The starting design is an antibody Fv directed at small ubiquitin-related modifier (SUMO) from Ecdysozoa.

Target sequence: MADDQKPDAGDAGSEYIKLKVVGQDSNEIHFRVKMTTQMGKLKKSYSERVGVPVTSLRFLFDGRRINDDETPKQLEMENDDVIEVYQEQTGGN

Starting design: VH: EVTLKESGPALVKPTQTLTLTCTFSGFSLSTAGMIVGWIRQPPGKALEWLANILRRDRKYYNPSLKNRLTISKDTSKNQVVLTMTNMDPVDTATYYCARRGLFPSWVWGQGTMVTVSS VL: DIQMTQSPSSLSASVGDRVTITCLASEDINGLVAWYQQKPGKAPKLLIYAAYNLASGVPSRFSGSGSGTDYTLTISSLQPEDFATYYCQQFMSPSWTFGGGTKVEIK

Predicted structure:
Amino acid sequence: MADDQKPDAGDAGSEYIKLKVVGQDSNEIHFRVKMTTQMGKLKKSYSERVGVPVTSLRFLFDGRRINDDETPKQLEMENDDVIEVYQEQTGGN
Amino acid sequence: EVTLKESGPALVKPTQTLTLTCTFSGFSLSTAGMIVGWIRQPPGKALEWLANILRRDRKYYNPSLKNRLTISKDTSKNQVVLTMTNMDPVDTATYYCARRGLFPSWVWGQGTMVTVSS
Amino acid sequence: DIQMTQSPSSLSASVGDRVTITCLASEDINGLVAWYQQKPGKAPKLLIYAAYNLASGVPSRFSGSGSGTDYTLTISSLQPEDFATYYCQQFMSPSWTFGGGTKVEIK
């Protein structure tokens, strides 16, 4: 699985964790993020990778929607935590 | 195969504390994305959510009942326990435990009927 | 707390009818709604998750639609086994809420 985010060269000692982002089709994309990274960046990176608008996606951690301005630290995330992604705009039969 | 089974008293007197246990097989309480919840249903009435407990012991309660509810888990016994204080006849219901995992894994127990009467 | 208002509370229908049940959330729930079928004496059975997705083994006559606050469960051609009570449930937050239920009865 490709690593979507590299550590900053000047930010030694910052904690990075791996987060697993799972879509409804069971496709998994893994991200390495700082504990201080705003989750909006992860959402955007995911939407670009899967080729859909970020506004059509909903990201859940621990059964609740993740806000763009939240960080892994605020959400108390740990390495290998799982984020679920749902697509809202598919009102089909 | 994932299964859940509720256990506890069928009859409780008013003002007593109800303790219900949900016992699991086929999954670990440490599973990623795990949420275990309790839902009740009075006879002939709608489903009412009571409480959830998450893998890392974060807990959520129905706001209208939060002062009466405590949820906990015992990973070594593979159990989730609900305690509800100051029972009243209006609390007579079937009590279900249910598990939500990652897509599409919702599993419910069969339910246990609890009657609150003198 | 997110309120889920379900309508109608009951309806009568014949086999073959198209049945529509609606659920209104008190705030935008972003398609994070599940639909359940419940028969007497049984636990609820998941039909639809995330507004649109059929659960495993659910017949294609069941479908879900909606966005924002307004969501709909549709049964395109009612079958005898579909006479039951139906519930919506939001899972946008870990504090779940259910709709009041819709009892579908034989006409």

All structures here are computed, and every binding outcome is a prediction drawn from them rather than a measurement. Numbering runs sequentially along each chain, not by an antibody scheme. Binder residues carry the prefix VH or VL, and numbered residues without it belong to the target.

The Fv lies across the target's strands and neighbouring loops. In CDR-H3, VH Phe103 rests against Val22, Gly23, Gln24, Glu84 and Tyr86, while VH Leu102 covers Val82 and Glu84. VH Arg100 forms a salt bridge with Glu84 and a hydrogen bond to Tyr86. From CDR-H2, VH Arg55, VH Arg56 and VH Arg58 reach an acidic patch made of Glu76, Glu78 and Asp81. VL Leu32 and VL Phe91 sit on Leu60 and Tyr86, and VL Asn30 and VL Met92 meet the basic region around the target's Arg58 and Arg65. This design is the first template, and each step is compared with the best design so far.

## Step 1: VL 30 and VL 92

In the VL Asn30→Asp, VL Met92→Asp variant, the predicted interaction with the target is preserved. VL Asp30 forms salt bridges with the target's Arg58 and Arg65. VL Asp92 also pairs with Arg65, but loses the methionine's packing and backbone hydrogen bond there. The charges are complementary, yet their benefit may be cancelled by those losses and the cost of stripping water from carboxylates. The template stays.

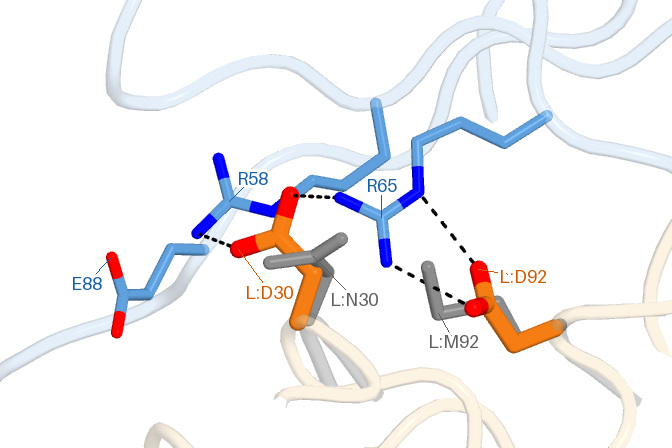
VL Asn30→Asp and VL Met92→Asp, with old side chains in gray, new ones in orange and target Arg58, Arg65 and Glu88 in blue. Here and below, any dashes link polar atoms that lie close in one sampled model; the text counts only contacts that most of the models share.

## Step 2: VH 103 and VL 92

Swapping VH Phe103→Pro and VL Met92→Phe is predicted to make the Fv bind worse. Proline gives up the broad footprint of the aromatic ring and only grazes Ser26. VL Phe92 leans on the target's Arg58 instead of Arg65. The pose shifts, and VL Phe91 leaves Leu60 and Tyr86. Proline may distort CDR-H3, though either swap could contribute, and neither is kept.

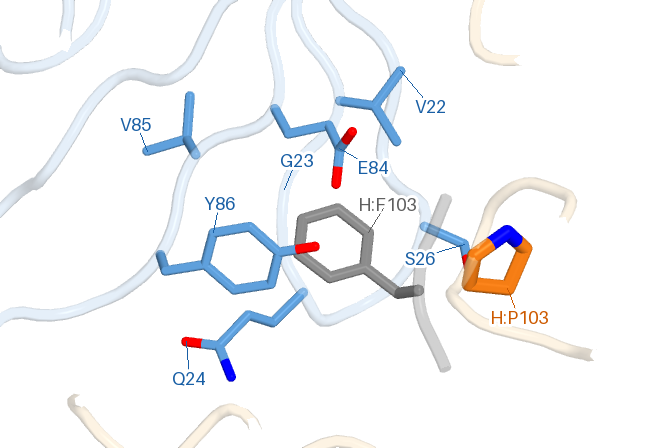
VH Phe103→Pro beside target Val22, Gly23, Gln24, Ser26, Glu84 and Tyr86.

## Step 3: VH 32

In the VH Ala32→Val variant, modelled recognition of the target is about equal to the template's. Both side chains touch Val82 from CDR-H1. The extra methyl groups find no new partner, which suggests room for a slightly larger residue but little to gain from it. Alanine stays.

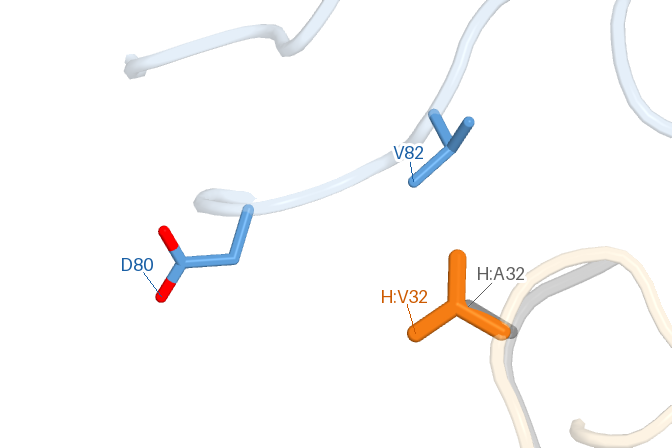
VH Ala32→Val near target Asp80 and Val82.

## Step 4: VH 56 and VH 103

The short version for VH Arg56→Asn with VH Phe103→Met: worse binding is expected. Neutral and shorter, asparagine loses the salt bridges to Glu78 and Asp81 and scarcely reaches the latter. Methionine retains only Tyr86 from the ring's footprint. Elsewhere, CDR-H2 gains hydrogen bonds to Asp62 and the backbones of Glu76 and Asp80, while VH Arg58 loses its salt bridge to Glu76. The new bonds apparently fall short of replacing the lost charge pairing and packing, and both swaps are dropped.

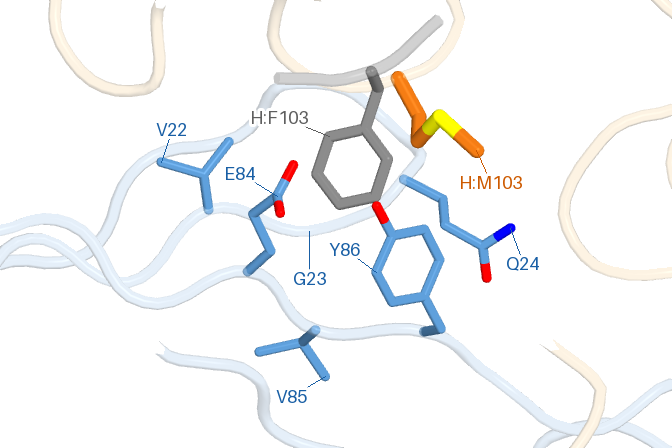
VH Phe103→Met with target Val22, Gly23, Gln24, Glu84 and Tyr86.

## Step 5: VH 102 and VL 52

Bottom line on VH Leu102→Lys with VL Tyr52→Arg: poorer predicted binding. Leucine lies against Val82 and Glu84, whereas lysine merely brushes Glu28 and Glu84 without forming a salt bridge. In CDR-L2, VL Arg52 keeps the contact with Glu88 and adds a salt bridge to it. Lost nonpolar packing in CDR-H3 therefore seems the likelier cause, although the swaps are not separated. The template is unchanged.

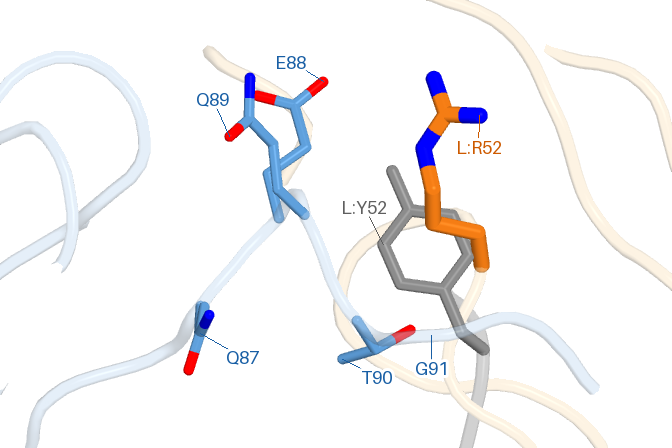
VL Tyr52→Arg alongside the target stretch from Gln87 to Gly91.

## Step 6: VH 56 and VH 103

With VH Arg56→Ser and VH Phe103→Leu in place, computed binding is weaker than for the template. Serine makes only a glancing contact with Asp81, and the arginine's salt bridges disappear. Leucine holds on to Gln24 and Tyr86 and adds a backbone hydrogen bond with Ser26, but leaves Val22, Gly23 and Glu84. As in step 4, charge and aromatic surface go together, so their costs cannot be told apart. Neither swap is carried forward.

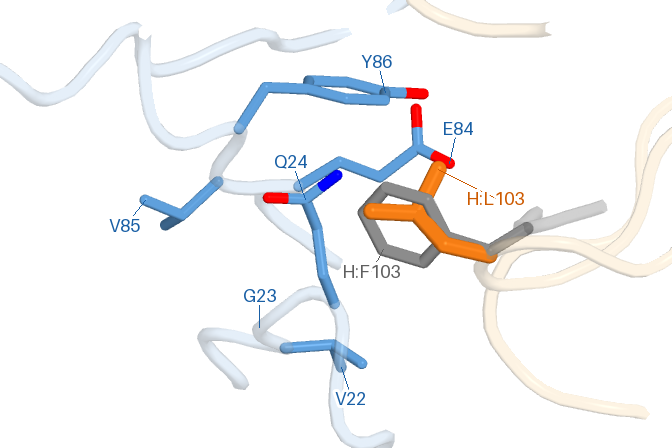
VH Phe103→Leu among target Val22, Gly23, Gln24, Glu84 and Tyr86.

## Step 7: VH 54 and VH 58

In the VH Leu54→Tyr, VH Arg58→Tyr variant, the modelled interaction is weakened. VH Tyr54 still touches Asp62. VH Tyr58 removes a positive charge close to the target's Arg64, but turns the salt bridge with Glu76 into a hydrogen bond. VH Arg56 also loses its bridge to Glu78, and VL contacts with the target's Arg58 and Tyr86 are lost. The bulky rings may unsettle the fit more than the relief of repulsion helps. Both are set aside.

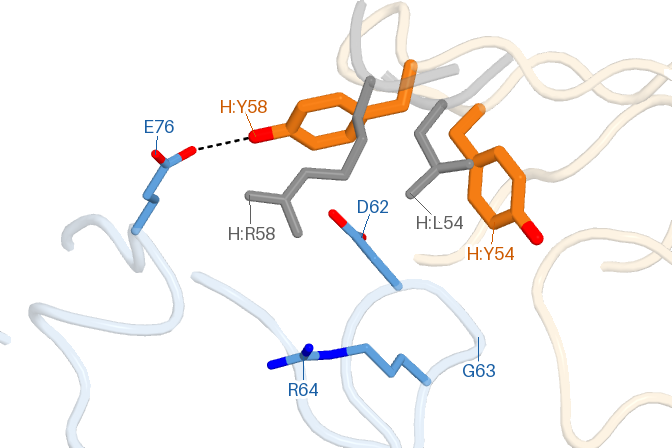
VH Leu54→Tyr and VH Arg58→Tyr near target Asp62, Gly63, Arg64 and Glu76.

## Step 8: VH 100

The swap VH Arg100→Ile is predicted to make the Fv bind worse. Isoleucine can supply neither the salt bridge to Glu84 nor the hydrogen bond to Tyr86, and it finds no lasting contact. VH Arg99 picks up Glu84 and VH Leu102 makes new contacts, but packing against Val82 and Gly23 is lost. A neighbouring charge seems an incomplete substitute for an arginine placed exactly here, and the template keeps it.

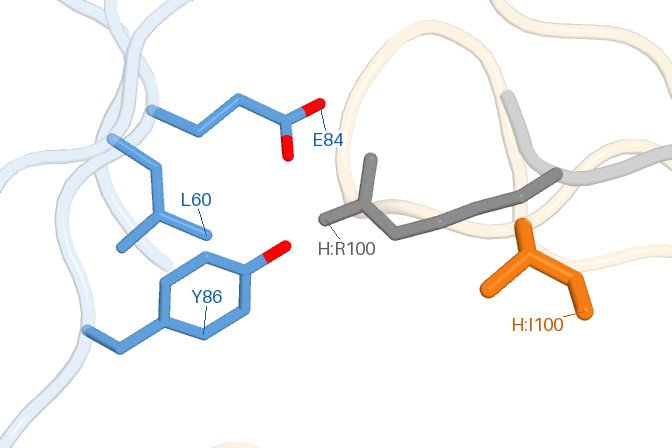
VH Arg100→Ile with target Leu60, Glu84 and Tyr86.

## Step 9: VL 52 and VL 92

In the VL Tyr52→His, VL Met92→Tyr variant, predicted recognition is improved over the template. VL His52 rests against Gln89 rather than Glu88. In CDR-L3, VL Tyr92 maintains packing and a backbone hydrogen bond with Arg65 and adds a further hydrogen bond to it. Tyrosine suits an arginine partner, offering both a flat face and a hydroxyl.

The VH contacts adjust too: VH Gly33 and VH Arg55 engage Asp62, and VH Leu54 moves from Asp62 to Arg64. VL Asn30 loses its hydrogen bond to Arg65. The gain belongs to the pair of swaps, and both enter the template.

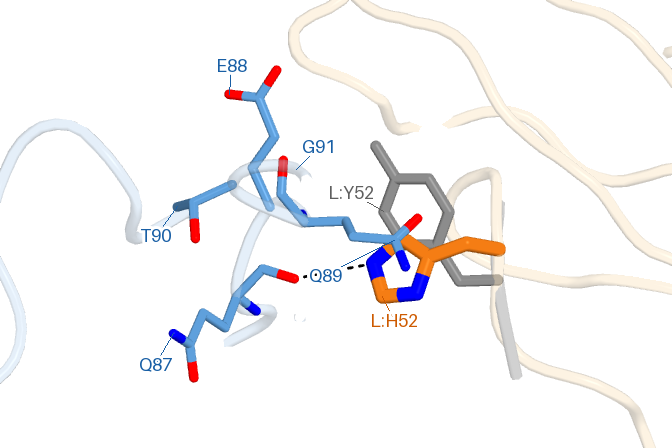
VL Tyr52→His beside target Gln87, Glu88, Gln89 and Thr90.

## Step 10: VH 103 and VL 52

The short version for VH Phe103→Leu with VL His52→Gln: no real change in binding is expected. Leucine exchanges the ring's wide footprint for contact with Ser26. Glutamine stays against Gln89 and hydrogen-bonds to the backbone of Gln87, while VL Ser67 reaches Glu88. These VL gains may offset a loss in CDR-H3, or leucine may be tolerable and the decline in step 6 mainly due to removing VH Arg56. The template remains that of step 9.

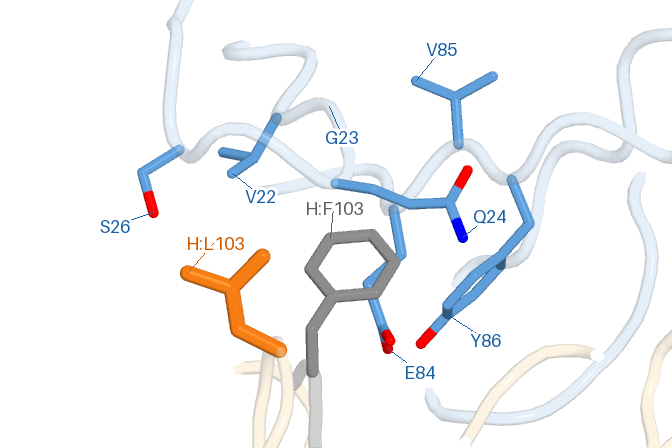
VH Phe103→Leu with target Val22, Gln24, Ser26, Glu84, Val85 and Tyr86.

## Step 11: VH 103

Bottom line on VH Phe103→Asn: poorer computed binding. Asparagine touches Gln24 and Tyr86 and hydrogen-bonds to the latter, but leaves Val22, Gly23, Glu84 and Val85. VL Asn53 also loses its hydrogen bond to Gln24. This swap isolates the position and suggests that a small polar group cannot replace its nonpolar surface. Phenylalanine stays.

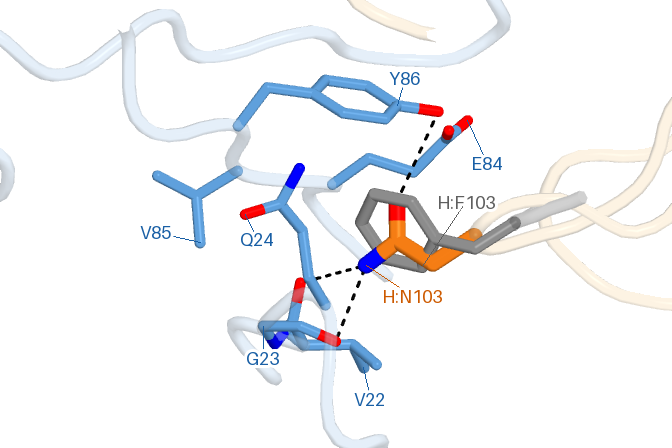
VH Phe103→Asn facing target Val22 to Gln24 and Glu84 to Tyr86.

## Step 12: VH 102

With VH Leu102→Asp in place, predicted binding is far weaker than for the template. Leucine lies along Glu84, while aspartate holds no stable contact with the target. It probably pays both for lost packing and for bringing a negative charge near Glu84. Together with the lysine in step 5, this points to a preference for a nonpolar side chain despite the acidic neighbour. The swap is discarded.

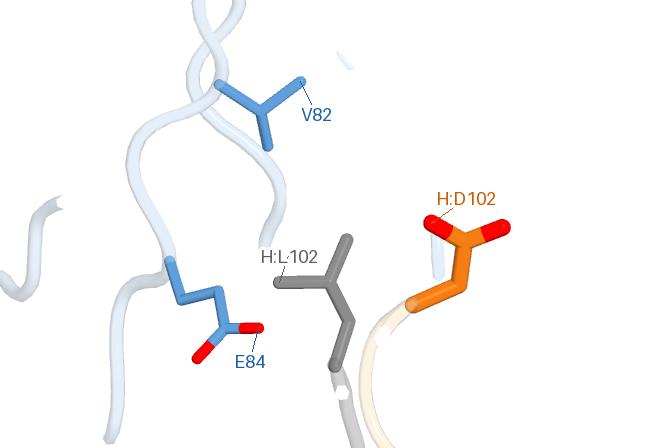
VH Leu102→Asp near target Val82 and Glu84.

## Step 13: VL 30

In the VL Asn30→Gly variant, the predicted interaction is strengthened. Glycine keeps the backbone hydrogen bond with the target's Arg58 but gives up packing against it, and VH Phe103 loses Val85. The gains lie elsewhere: VL His52 hydrogen-bonds to Gln89, and framework residue VL Ser67 meets Glu88 and Thr90. The local contacts do not explain the improvement, though a smaller, more flexible residue in CDR-L1 may let VL settle against this target loop. Glycine joins the template.

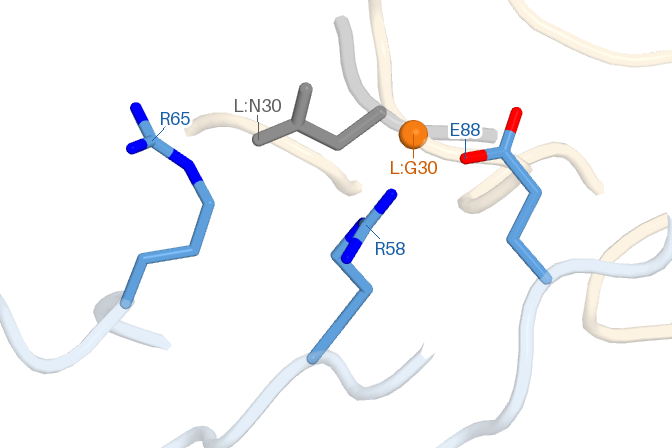
VL Asn30→Gly with target Arg58, Arg65 and Glu88.

## Step 14: VH 56 and VL 92

Swapping VH Arg56→Lys and VL Tyr92→Phe leaves predicted binding about the same. Lysine preserves the salt bridges to Glu78 and Asp81 and the hydrogen bond to the Glu76 backbone, while its packing moves from Glu78 to Phe61. VL Phe92 keeps the packing and backbone hydrogen bond with Arg65, losing the extra bond that tyrosine makes. Positive charge seems to be what counts at VH 56, and the hydroxyl at VL 92 looks dispensable in this setting. Neither swap is adopted.

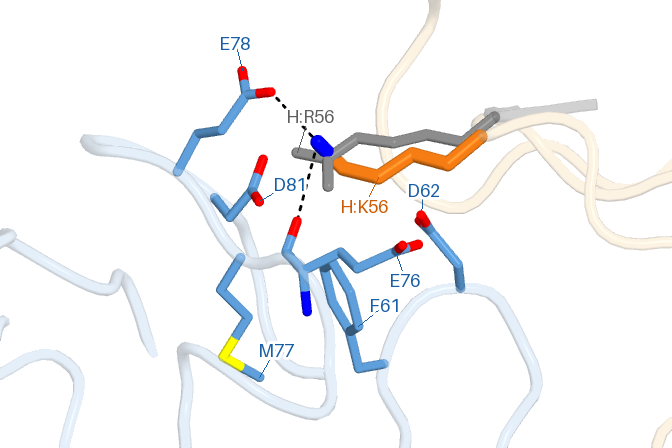
VH Arg56→Lys among target Phe61, Asp62, Glu76, Glu78 and Asp81.

## Step 15: VH 60 and VL 91

In the VH Tyr60→Asp, VL Phe91→Leu variant, modelled recognition is poorer than in the template. VH Tyr60 only skims Arg64, and aspartate forms no steady contact despite the opposite charge. VL Leu91 loses the ring's seat on Leu60 and Tyr86 and just grazes Gly63. VH contacts with Asp62 and Arg64 also fall away. Losing the aromatic ring at VL 91 is a plausible cause but is not isolated. The template stands.

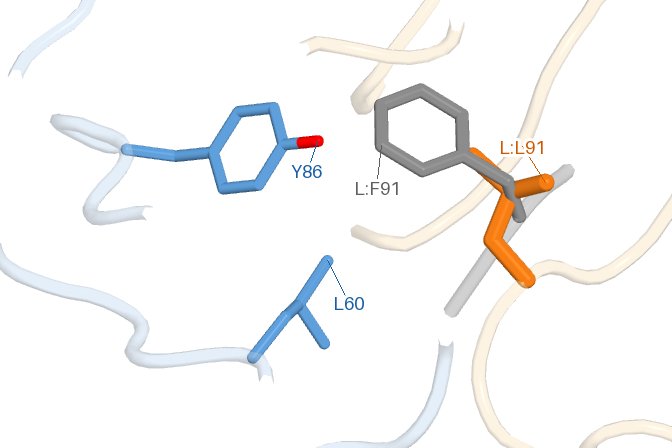
VL Phe91→Leu beside target Leu60 and Tyr86.

## Step 16: VH 35

The short version for VH Ile35→Ser: worse binding is expected. Isoleucine presses against the target loop at Asp62 and Gly63, while serine makes no persistent contact. VL Leu32 shifts from Arg65 to Leu60, VH Arg58 stops leaning on Arg64, and VL Gly30 loses its hydrogen bond to the target's Arg58. The branched side chain probably supports this loop and the contacts around it, and it is retained.

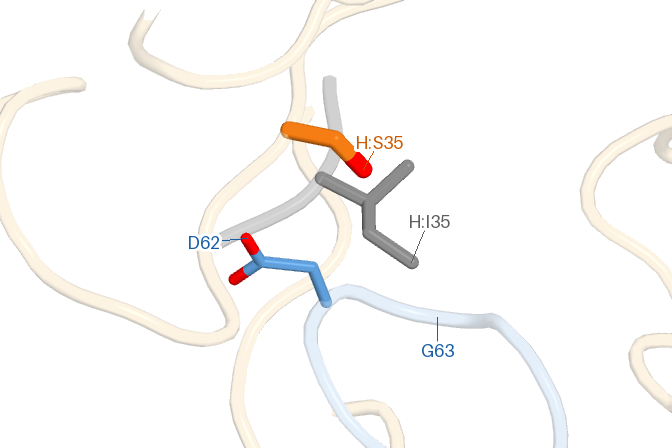
VH Ile35→Ser next to target Asp62 and Gly63.

## The final template

The best design is the one from step 13, carrying VL Asn30→Gly, VL Tyr52→His and VL Met92→Tyr with VH unchanged. It is predicted to bind far better than the start, and its interface is modelled with confidence.

Final design: VH: EVTLKESGPALVKPTQTLTLTCTFSGFSLSTAGMIVGWIRQPPGKALEWLANILRRDRKYYNPSLKNRLTISKDTSKNQVVLTMTNMDPVDTATYYCARRGLFPSWVWGQGTMVTVSS VL: DIQMTQSPSSLSASVGDRVTITCLASEDIGGLVAWYQQKPGKAPKLLIYAAHNLASGVPSRFSGSGSGTDYTLTISSLQPEDFATYYCQQFYSPSWTFGGGTKVEIK

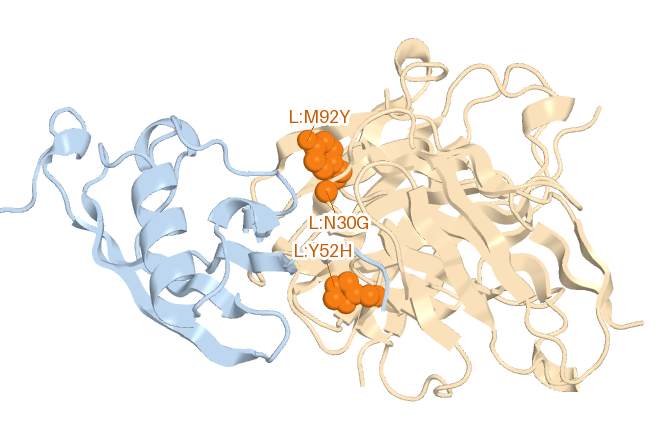
The whole final complex, with the target in pale blue, the binder in pale orange and the side chains that differ from the start as orange spheres.

## What this target wants

The predictions favor nonpolar cover over the target's strands. VH Phe103 and VL Phe91 both meet Tyr86, VH Leu102 lies over Val82 and Glu84, and VH Ile35 supports the adjoining Asp62 loop. They also favor well-placed positive charges: arginine at VH 100 for Glu84, and arginine or lysine at VH 56 for Glu78 and Asp81. The evidence for VH 56 and VL 91 comes only from paired swaps.

On VL, the favored combination is glycine at 30, histidine at 52 facing Gln89, and an aromatic ring at 92 against Arg65. Adding salt bridges is not enough in itself, since aspartates facing the target's arginines bring no predicted gain.

The predictions argue against charge at VH 102, especially aspartate, against small polar residues at VH 35 or VH 103, and against removing the positive charges that meet the target's acidic residues.